Substitutions in a minibinder against epididymal secretory protein E1

The target was epididymal secretory protein E1 from the Mirini, a tribe of plant bugs. The site was a largely hydrophobic surface of strands and loops, with a polar patch at one edge, and the 94-residue helical binder met it through helices 1 and 3. Each effect came from comparing predicted complexes, so structures and outcomes alike were computed, not measured.

Target sequence: MRPYVILVVLLAIHRCSCVTPHSDCQNLPTFPSVSIGDCTEQPCKLKSGTTVKFDLSILVRGYVTSMKVKVNAYAMGATVAYPLPNDDVCAGLTDAECPLDDGELVNFQLLFPVLDSFPAVPCIATVTVTSDQGVQGCMTASLQVVR

Starting binder, the first running best: GLEGLSPEERRRELRRRGAEERGRLRVEFERLLQEKGANQEWMEEREEEAEQMLRDAQRIYKNSKDEQERGEAEFNMVILEAFLRRLAALRAQQ

Structure prediction before any mutation:
């Protein structure tokens, strides 16, 4: 085996997605893979004034023609929906297009703008993807907006 | 983990884990507030800053014709109001 082939395989392994620690939602489908920016431990530090990438894999359930993403934040005893600029999951698929068949494994990228106007408080975000066939994935993660 | 649990047992365990995580978040933030809140200058600065951000968010919510901007302002209003209530409660303990 040539040395360069071994090196390329090792680099590919090191470049595999960084899995972000997260929690499942109660009685809902999970995302097989979750990456939030370069976060490898909770709370994920999100720098204000930047856009953070949420990369979520989805194991498709049913014949899906449309999908929407919702982000809810729990902070300081309040739960509030975050108004995403674009909630269209089909438009955010990086390796597929809707409609999708049952059992497909697809990758969705959510571009999350961390506004300078956000209070720098810790929160728990719940990310839910829902299709015309029902919930396709749900997860929670602890986040902290930082400067 | 969750393997071997019935659907109802899984639901209960996930609910318990969710409540536990929210409890840890609350405790950690309360600890921070207790530590920093002993400094009256810090408290006053944070309260003034939060009140100004709240006024700005309220103005945007009332006046903006952009639904996205109003939604972001509403999000900020909810969080800032909760933060200010917590600061007021902390001050009352002191």
């Amino acid at each position: 085996m040539r040395p360069y082939v071994i090196l390329v395989v090792l680099l590919a392994i090191h470049r595999c997605s960084c899995v972000t620690p997260h929690s499942d939602c109660q009685n809902l489908p999970t995302f097989p893979s979750v990456s939030i920016g370069d976060c490898t431990e909770q709370p994920c530090k999100l720098k204000s004034g930047t856009t953070v990438k949420f990369d979520l894999s989805i194991l498709v359930r049913g014949y899906v023609t449309s999908m929407k993403v919702k982000v809810n934040a729990y902070a300081m005893g309040a739960t509030v929906a975050y108004p995403l600029p674009n909630d269209d999951v089909c438009a955010g698929l990086t390796d597929a297009e809707c409609p999708l068949d049952d059992g497909e494994l697809v990758n969705f990228q959510l571009l999350f703008p961390v506004l300078d106007s956000f209070p720098a408080v810790p929160c728990i975000a719940t990310v839910t993807v829902t299709s015309d066939q029902g919930v396709q994935g749900c997860m929670t993660a602890s986040l902290q907006v930082v400067r | 983990g969750l393997e071997g649990l019935s659907p109802e047992e899984r639901r209960r365990e996930l609910r318990r884990r969710g409540a536990e995580e929210r409890g840890r978040l609350r405790v950690e933030f309360e600890r921070l507030l207790q530590e920093k809140g002993a400094n009256q200058e810090w408290m006053e600065e944070r309260e003034e800053e939060a009140e100004q951000m709240l006024r700005d968010a309220q103005r945007i919510y009332k006046n903006s014709k952009d639904e996205q901007e109003r939604g972001e302002a509403e999000f900020n209003m909810v969080i800032l109001e909760a933060f200010l209530r917590r600061l007021a409660a902390l001050r009352a303990q002191q």

1. The first mutant combined L25->M, S64->N and A88->E. Binder L25, on helix 1, had packed against target P122, C123 and I124, while S64 in a loop and A88 on helix 3 had no steady contact. Predicted affinity fell, and the starting design was kept. The complex could not be modelled reliably, and no single substitution could be blamed.

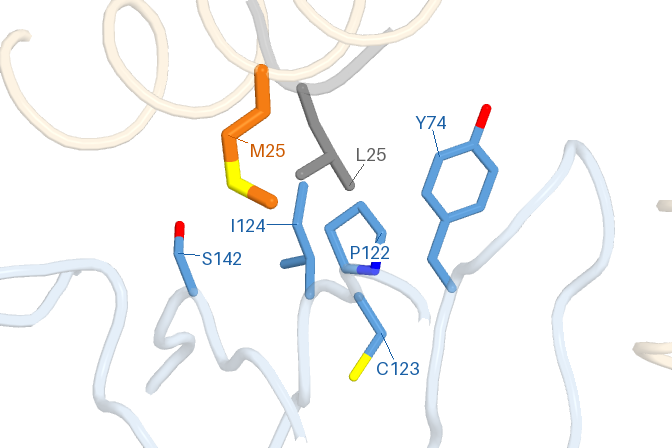
L25->M near target Y74, P122, C123 and I124, with the old side chain gray, the new one orange and target residues blue. The close-ups each come from a single predicted structure, whose polar contacts are dashed; the description keeps to bonds found in a majority of the models.

2. R15->T and R22->W replaced two arginines on helix 1. The first had hydrogen-bonded to target Q26, and the second had lain against target Y74 and I124. The pair was expected to hurt and was dropped. No dependable pose emerged, but threonine may have been too short to reach Q26, and tryptophan lacks arginine's flexibility.

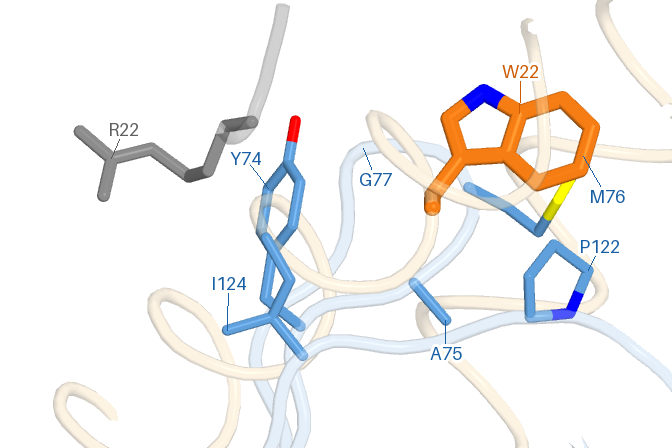
R22->W overlaid on the earlier pose, near target Y74, P122 and I124.

3. F75->D changed a helix 3 residue whose ring had rested on target A73, V80, A81, Y82 and P83. This mutant scored below the running best, with no well-defined pose. Aspartate probably both gave up the ring's broad packing and brought a charge to a surface ill suited to solvating it.

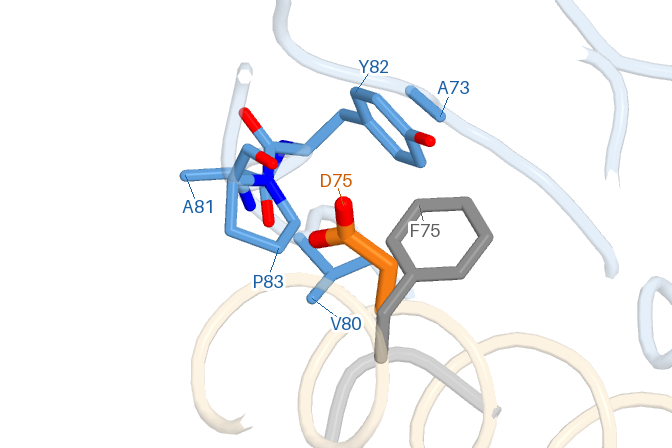
F75->D overlaid on the earlier pose, beside target A73, V80, A81, Y82 and P83.

4. R15->S, made alone, shortened the side chain that had packed against target Q26 and hydrogen-bonded to it. Predicted affinity was lower, and arginine stayed. The binder's placement was uncertain, but the result, like that with threonine, suggested that a short polar group could not stand in for arginine's reach.

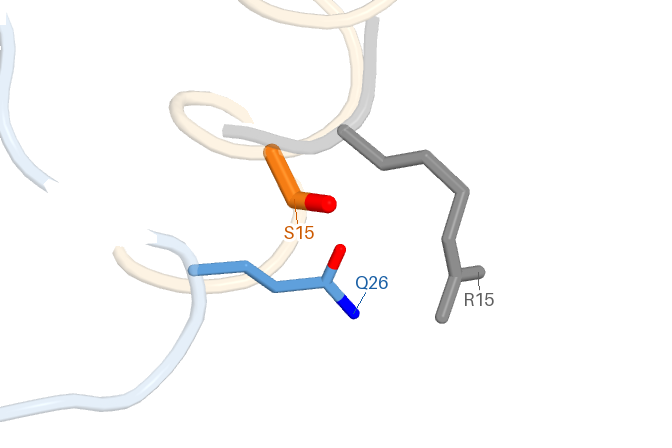
R15->S overlaid on the earlier pose, next to target Q26.

5. Helix 3 next received F75->I, N76->H and I79->V. Besides the broad contact of binder F75, these altered N76, which had hydrogen-bonded to target S117, and I79, which had touched target V80 and P119. The set was computed to be unfavorable and was discarded. Without a trustworthy pose, I could only infer that smaller hydrophobic side chains filled the site less well, or that histidine disturbed the bonding to S117.

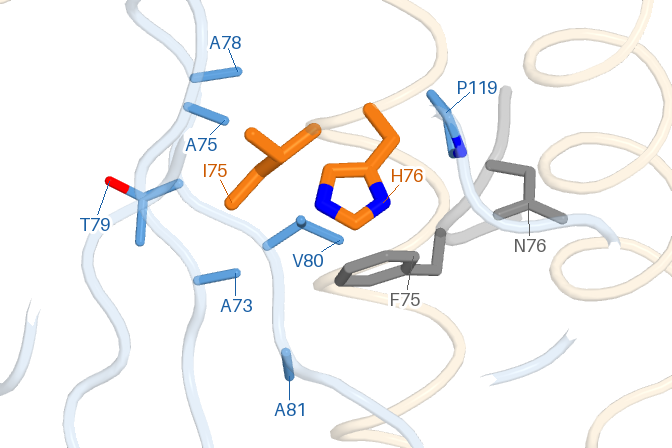
F75->I and N76->H overlaid on the earlier pose, with target A73, V80, A81 and P119.

6. R11->G, R22->T and A82->F came together. Binder R11 had touched target Q26 and N27, R22 had covered target Y74 and I124, and A82, on helix 3, had sat against target M76. Predicted affinity dropped, leaving the starting design in place. No convincing complex formed. Lost arginine packing, a helix loosened by glycine and crowding at M76 were all plausible causes.

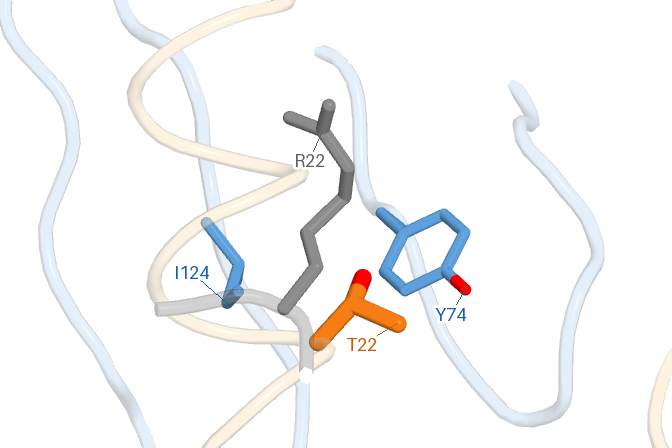
R22->T overlaid on the earlier pose, beside target Y74 and I124.

7. R26->D, E28->L and F29->Y clustered on helix 1. Binder R26 had hydrogen-bonded to target Y74, E28 had no steady partner, and F29 had packed on target M76, V121 and P122. Predicted affinity rose, and this mutant became the running best. D26 kept the bond to target Y74, L28 reached P122, and Y29 added hydrogen bonds to the backbone of target M76 and P122. Elsewhere, binder R10 lost its salt bridge to target D24. Tyrosine seemed apt for a hydrophobic pocket lined with exposed backbone, although its share of the gain was not isolated.

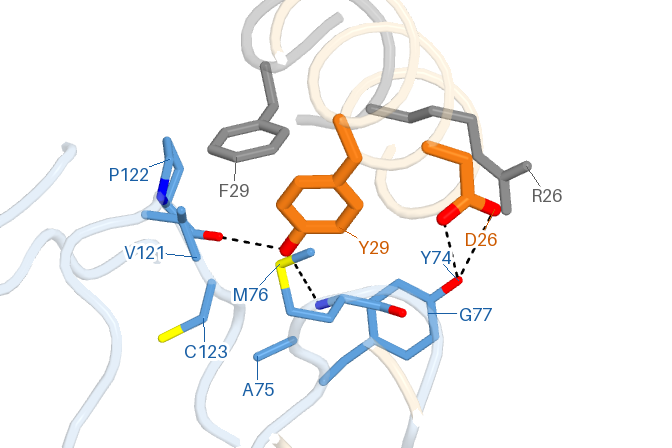
F29->Y and R26->D among target Y74, A75, M76, V121 and P122.

8. Y29->R, N76->F and F83->Q were then tried. Binder Y29 had packed and hydrogen-bonded between target M76 and P122, N76 had bonded to target S117, and F83, on helix 3, had leaned on target M76. The mutant scored far below the running best and could not be placed with confidence. Removing both rings around the methionine was a likely cost, as was losing the polar partner for S117.

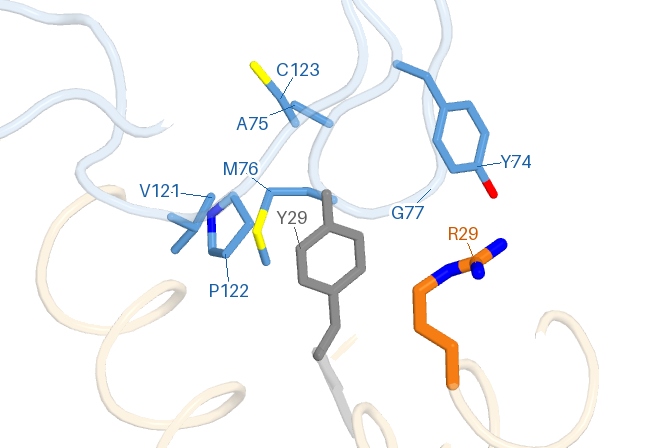
Y29->R overlaid on the earlier pose, among target M76, V121 and P122.

9. The next mutant carried R11->Y, L25->F and E72->M. Binder R11 had touched target N27, L25 had packed on target Y74 and P122 through I124, and E72, on helix 3, had met target P83 and L115. Predicted affinity was essentially unchanged, so none was adopted. Y11 only grazed N27, F25 kept leucine's partners, and M72 added target Y82 and F118. Binder E21 and L28 lost their contacts, so gains and losses may have cancelled.

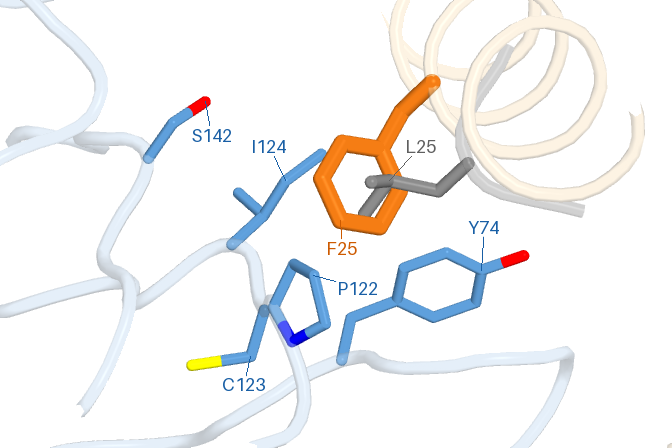
L25->F against target Y74, P122, C123 and I124.

10. A82->V, on its own, enlarged the binder alanine that lay against target M76. It was computed to be strongly unfavorable, and alanine was retained. No reliable pose remained. Together with the earlier phenylalanine mutant, this suggested that helix 3 approached the target too closely here for a bulkier side chain; valine also suits a helix less well.

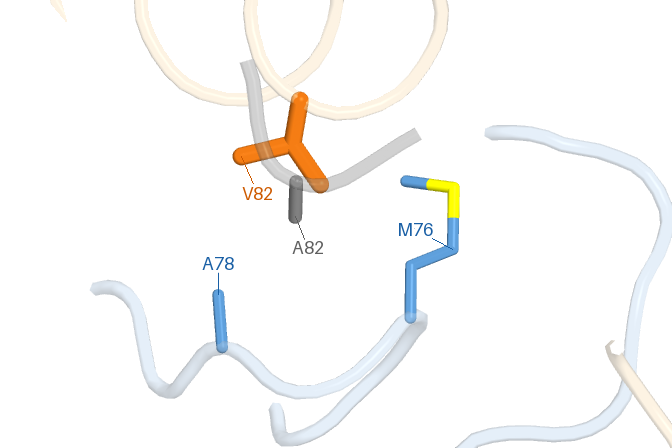
A82->V beside target M76 and A78.

11. F83->Y and L90->I both lay on helix 3, where F83 had contacted target M76 and L90 had no steady partner. The pair was expected to help and was carried forward. Y83 touched target V121 as well as M76, and binder L80 regained target P119, though L28 lost its contact and Y29 one backbone bond. Since I90 stayed clear of the target, the longer ring substituent at 83 was the likelier contributor, but neither change was tested alone.

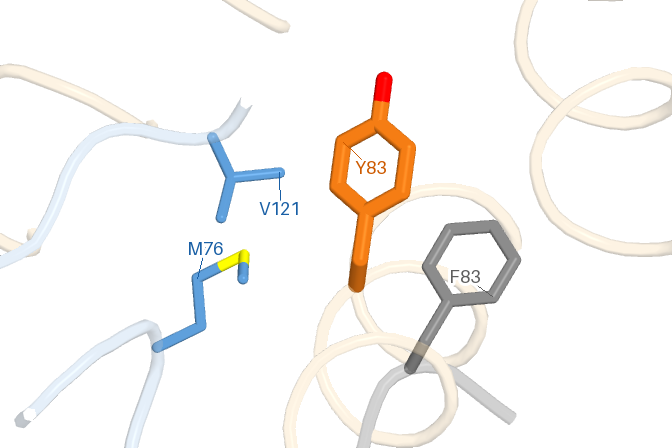
F83->Y with target M76 and V121.

12. L25->M was tried again, now with Q68->I and E74->Y on helix 3. Binder L25 had been touching target Y74, C123 and I124, Q68 had bonded to the backbone of target P83 and packed on P85, and E74 had no steady contact. Predicted affinity rose sharply, giving a new running best. M25 added target P122, I68 kept P85 without the hydrogen bond, and the binder's new Y74 packed on target V80. Wider hydrophobic coverage probably explained the gain. Methionine had also been in the first mutant, so its value may have depended on context, or the other two substitutions did the work.

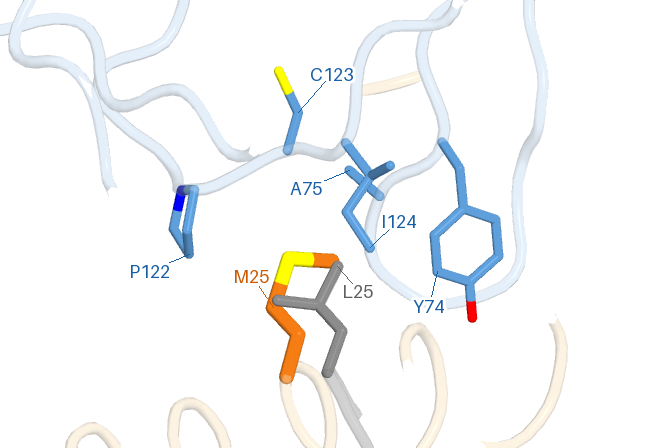
L25->M against target Y74, P122, C123 and I124.

13. E21->V, A82->P and R86->E followed. Binder E21, on helix 1, had touched target I124, while A82 and R86, on helix 3, had both met target M76. Predicted affinity was much lower, and the mutant was set aside. The pose was unresolved. Proline likely distorted the helix at a position that had accepted no other replacement, though the other substitutions may have contributed.

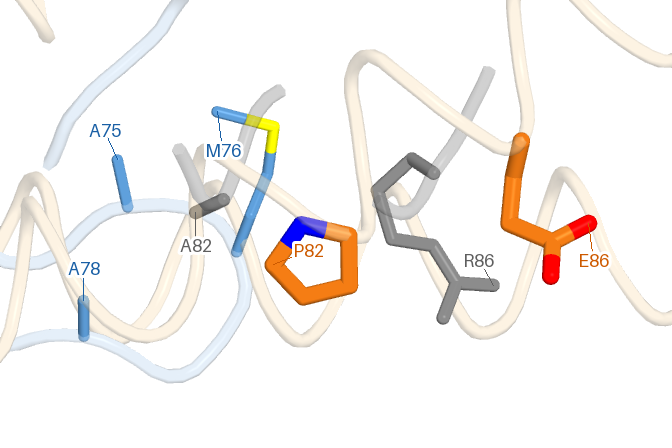
A82->P and R86->E overlaid on the earlier pose, near target A75, M76 and A78.

14. R22->S, D26->G and Y29->R ran along one face of helix 1. Binder R22 and D26 had flanked target Y74, and Y29 had packed on target M76, V121 and P122. This mutant scored below the running best and was not kept. The binder shifted: S22 brushed target P21, G26 barely reached target Q42 and S142, and R29 found no steady partner. Binder E30 and R31 now met target I124, suggesting that the original side chains had held the helix in register.

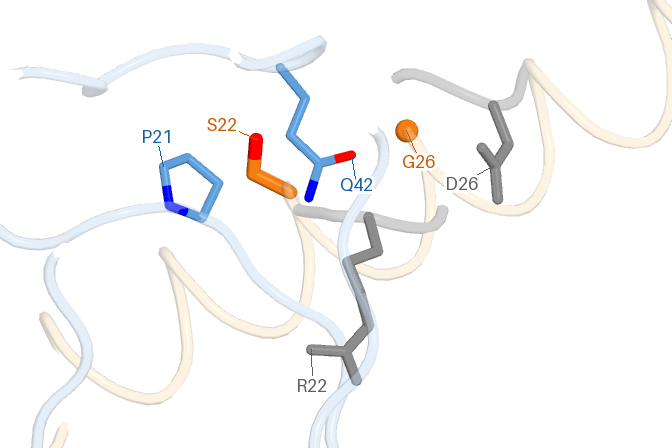
R22->S and D26->G near target P21 and Q42, with the old binder laid onto the new pose.

15. R15->Y, Y29->R and I79->V spanned both interface helices. Binder R15 had rested on target Q26, Y29 on target M76, V121 and P122, and I79 on target V80 and P119. Predicted affinity fell steeply, no credible pose was found, and the running best stood. Every mutant with R29 or V79 had lost ground, consistent with a need for full hydrophobic packing at both positions, although neither was tried alone.

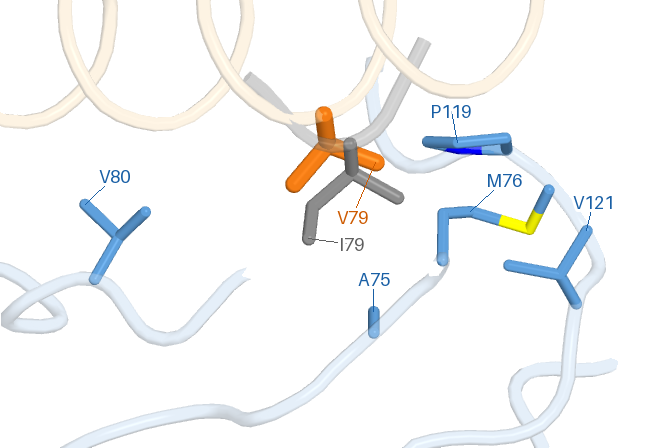
I79->V near target M76, V80, P119 and V121.

16. L14->Y altered a single helix 1 residue that had packed on target Q26. The substitution was computed to be favorable and was adopted. Y14 kept the same partner, perhaps offering the glutamine amide a broader, flatter face. Binder E72 gained target P83 and F118, while R10 and R15 lost their contacts with target N27 and Q26. The contacts alone did not clearly explain the gain.

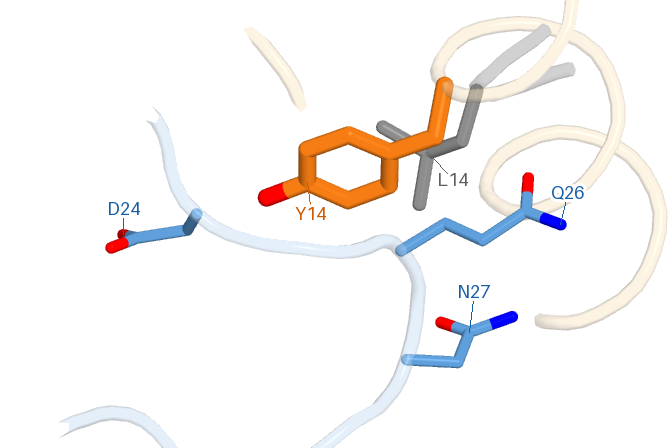
L14->Y beside target D24, Q26 and N27.

That last mutant was the overall best, with a confidently modelled interface and a predicted affinity far above the start. It carried L14->Y, L25->M, R26->D, E28->L, F29->Y, Q68->I, E74->Y, F83->Y and L90->I.

Final binder: GLEGLSPEERRREYRRRGAEERGRMDVLYERLLQEKGANQEWMEEREEEAEQMLRDAQRIYKNSKDEIERGEAYFNMVILEAYLRRLAAIRAQQ

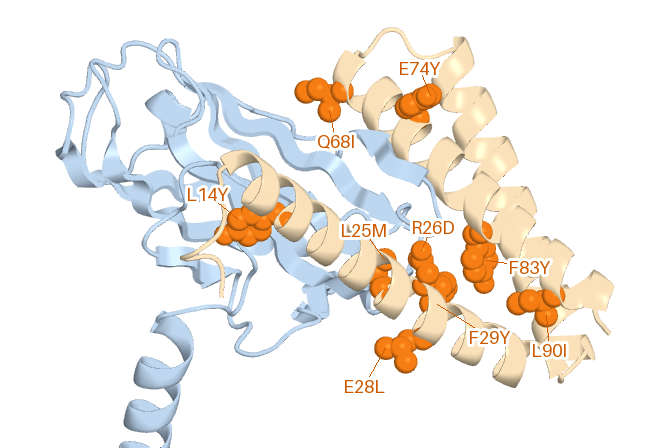
The final complex, with the target pale blue, the binder pale orange and side chains that differ from the start as orange spheres.

For this target, the predictions favored broad hydrophobic packing with a few well-placed hydrogen bonds. On binder helix 1, that meant tyrosine at 14 against target Q26, arginine at 22 over target Y74 and I124, a sizeable hydrophobic residue at 25, and a hydrogen-bonding partner for target Y74 at 26. Aromatic rings at binder 29 and 83, tyrosines in the best design, enclosed target M76.

On helix 3, they favored phenylalanine at 75 and isoleucine at 79 around target V80, asparagine at 76 for target S117, and alanine at 82. Isoleucine at 68 and tyrosine at 74 extended the coverage, though they were only tested together with M25. The predictions argued against charge at 29 or 75, anything larger than alanine at 82, and short side chains at 15 or 22. Single substitutions supported the preferences at 14, 15, 75 and 82, with that at 15 shown only in the starting design; the rest were inferred from combined changes.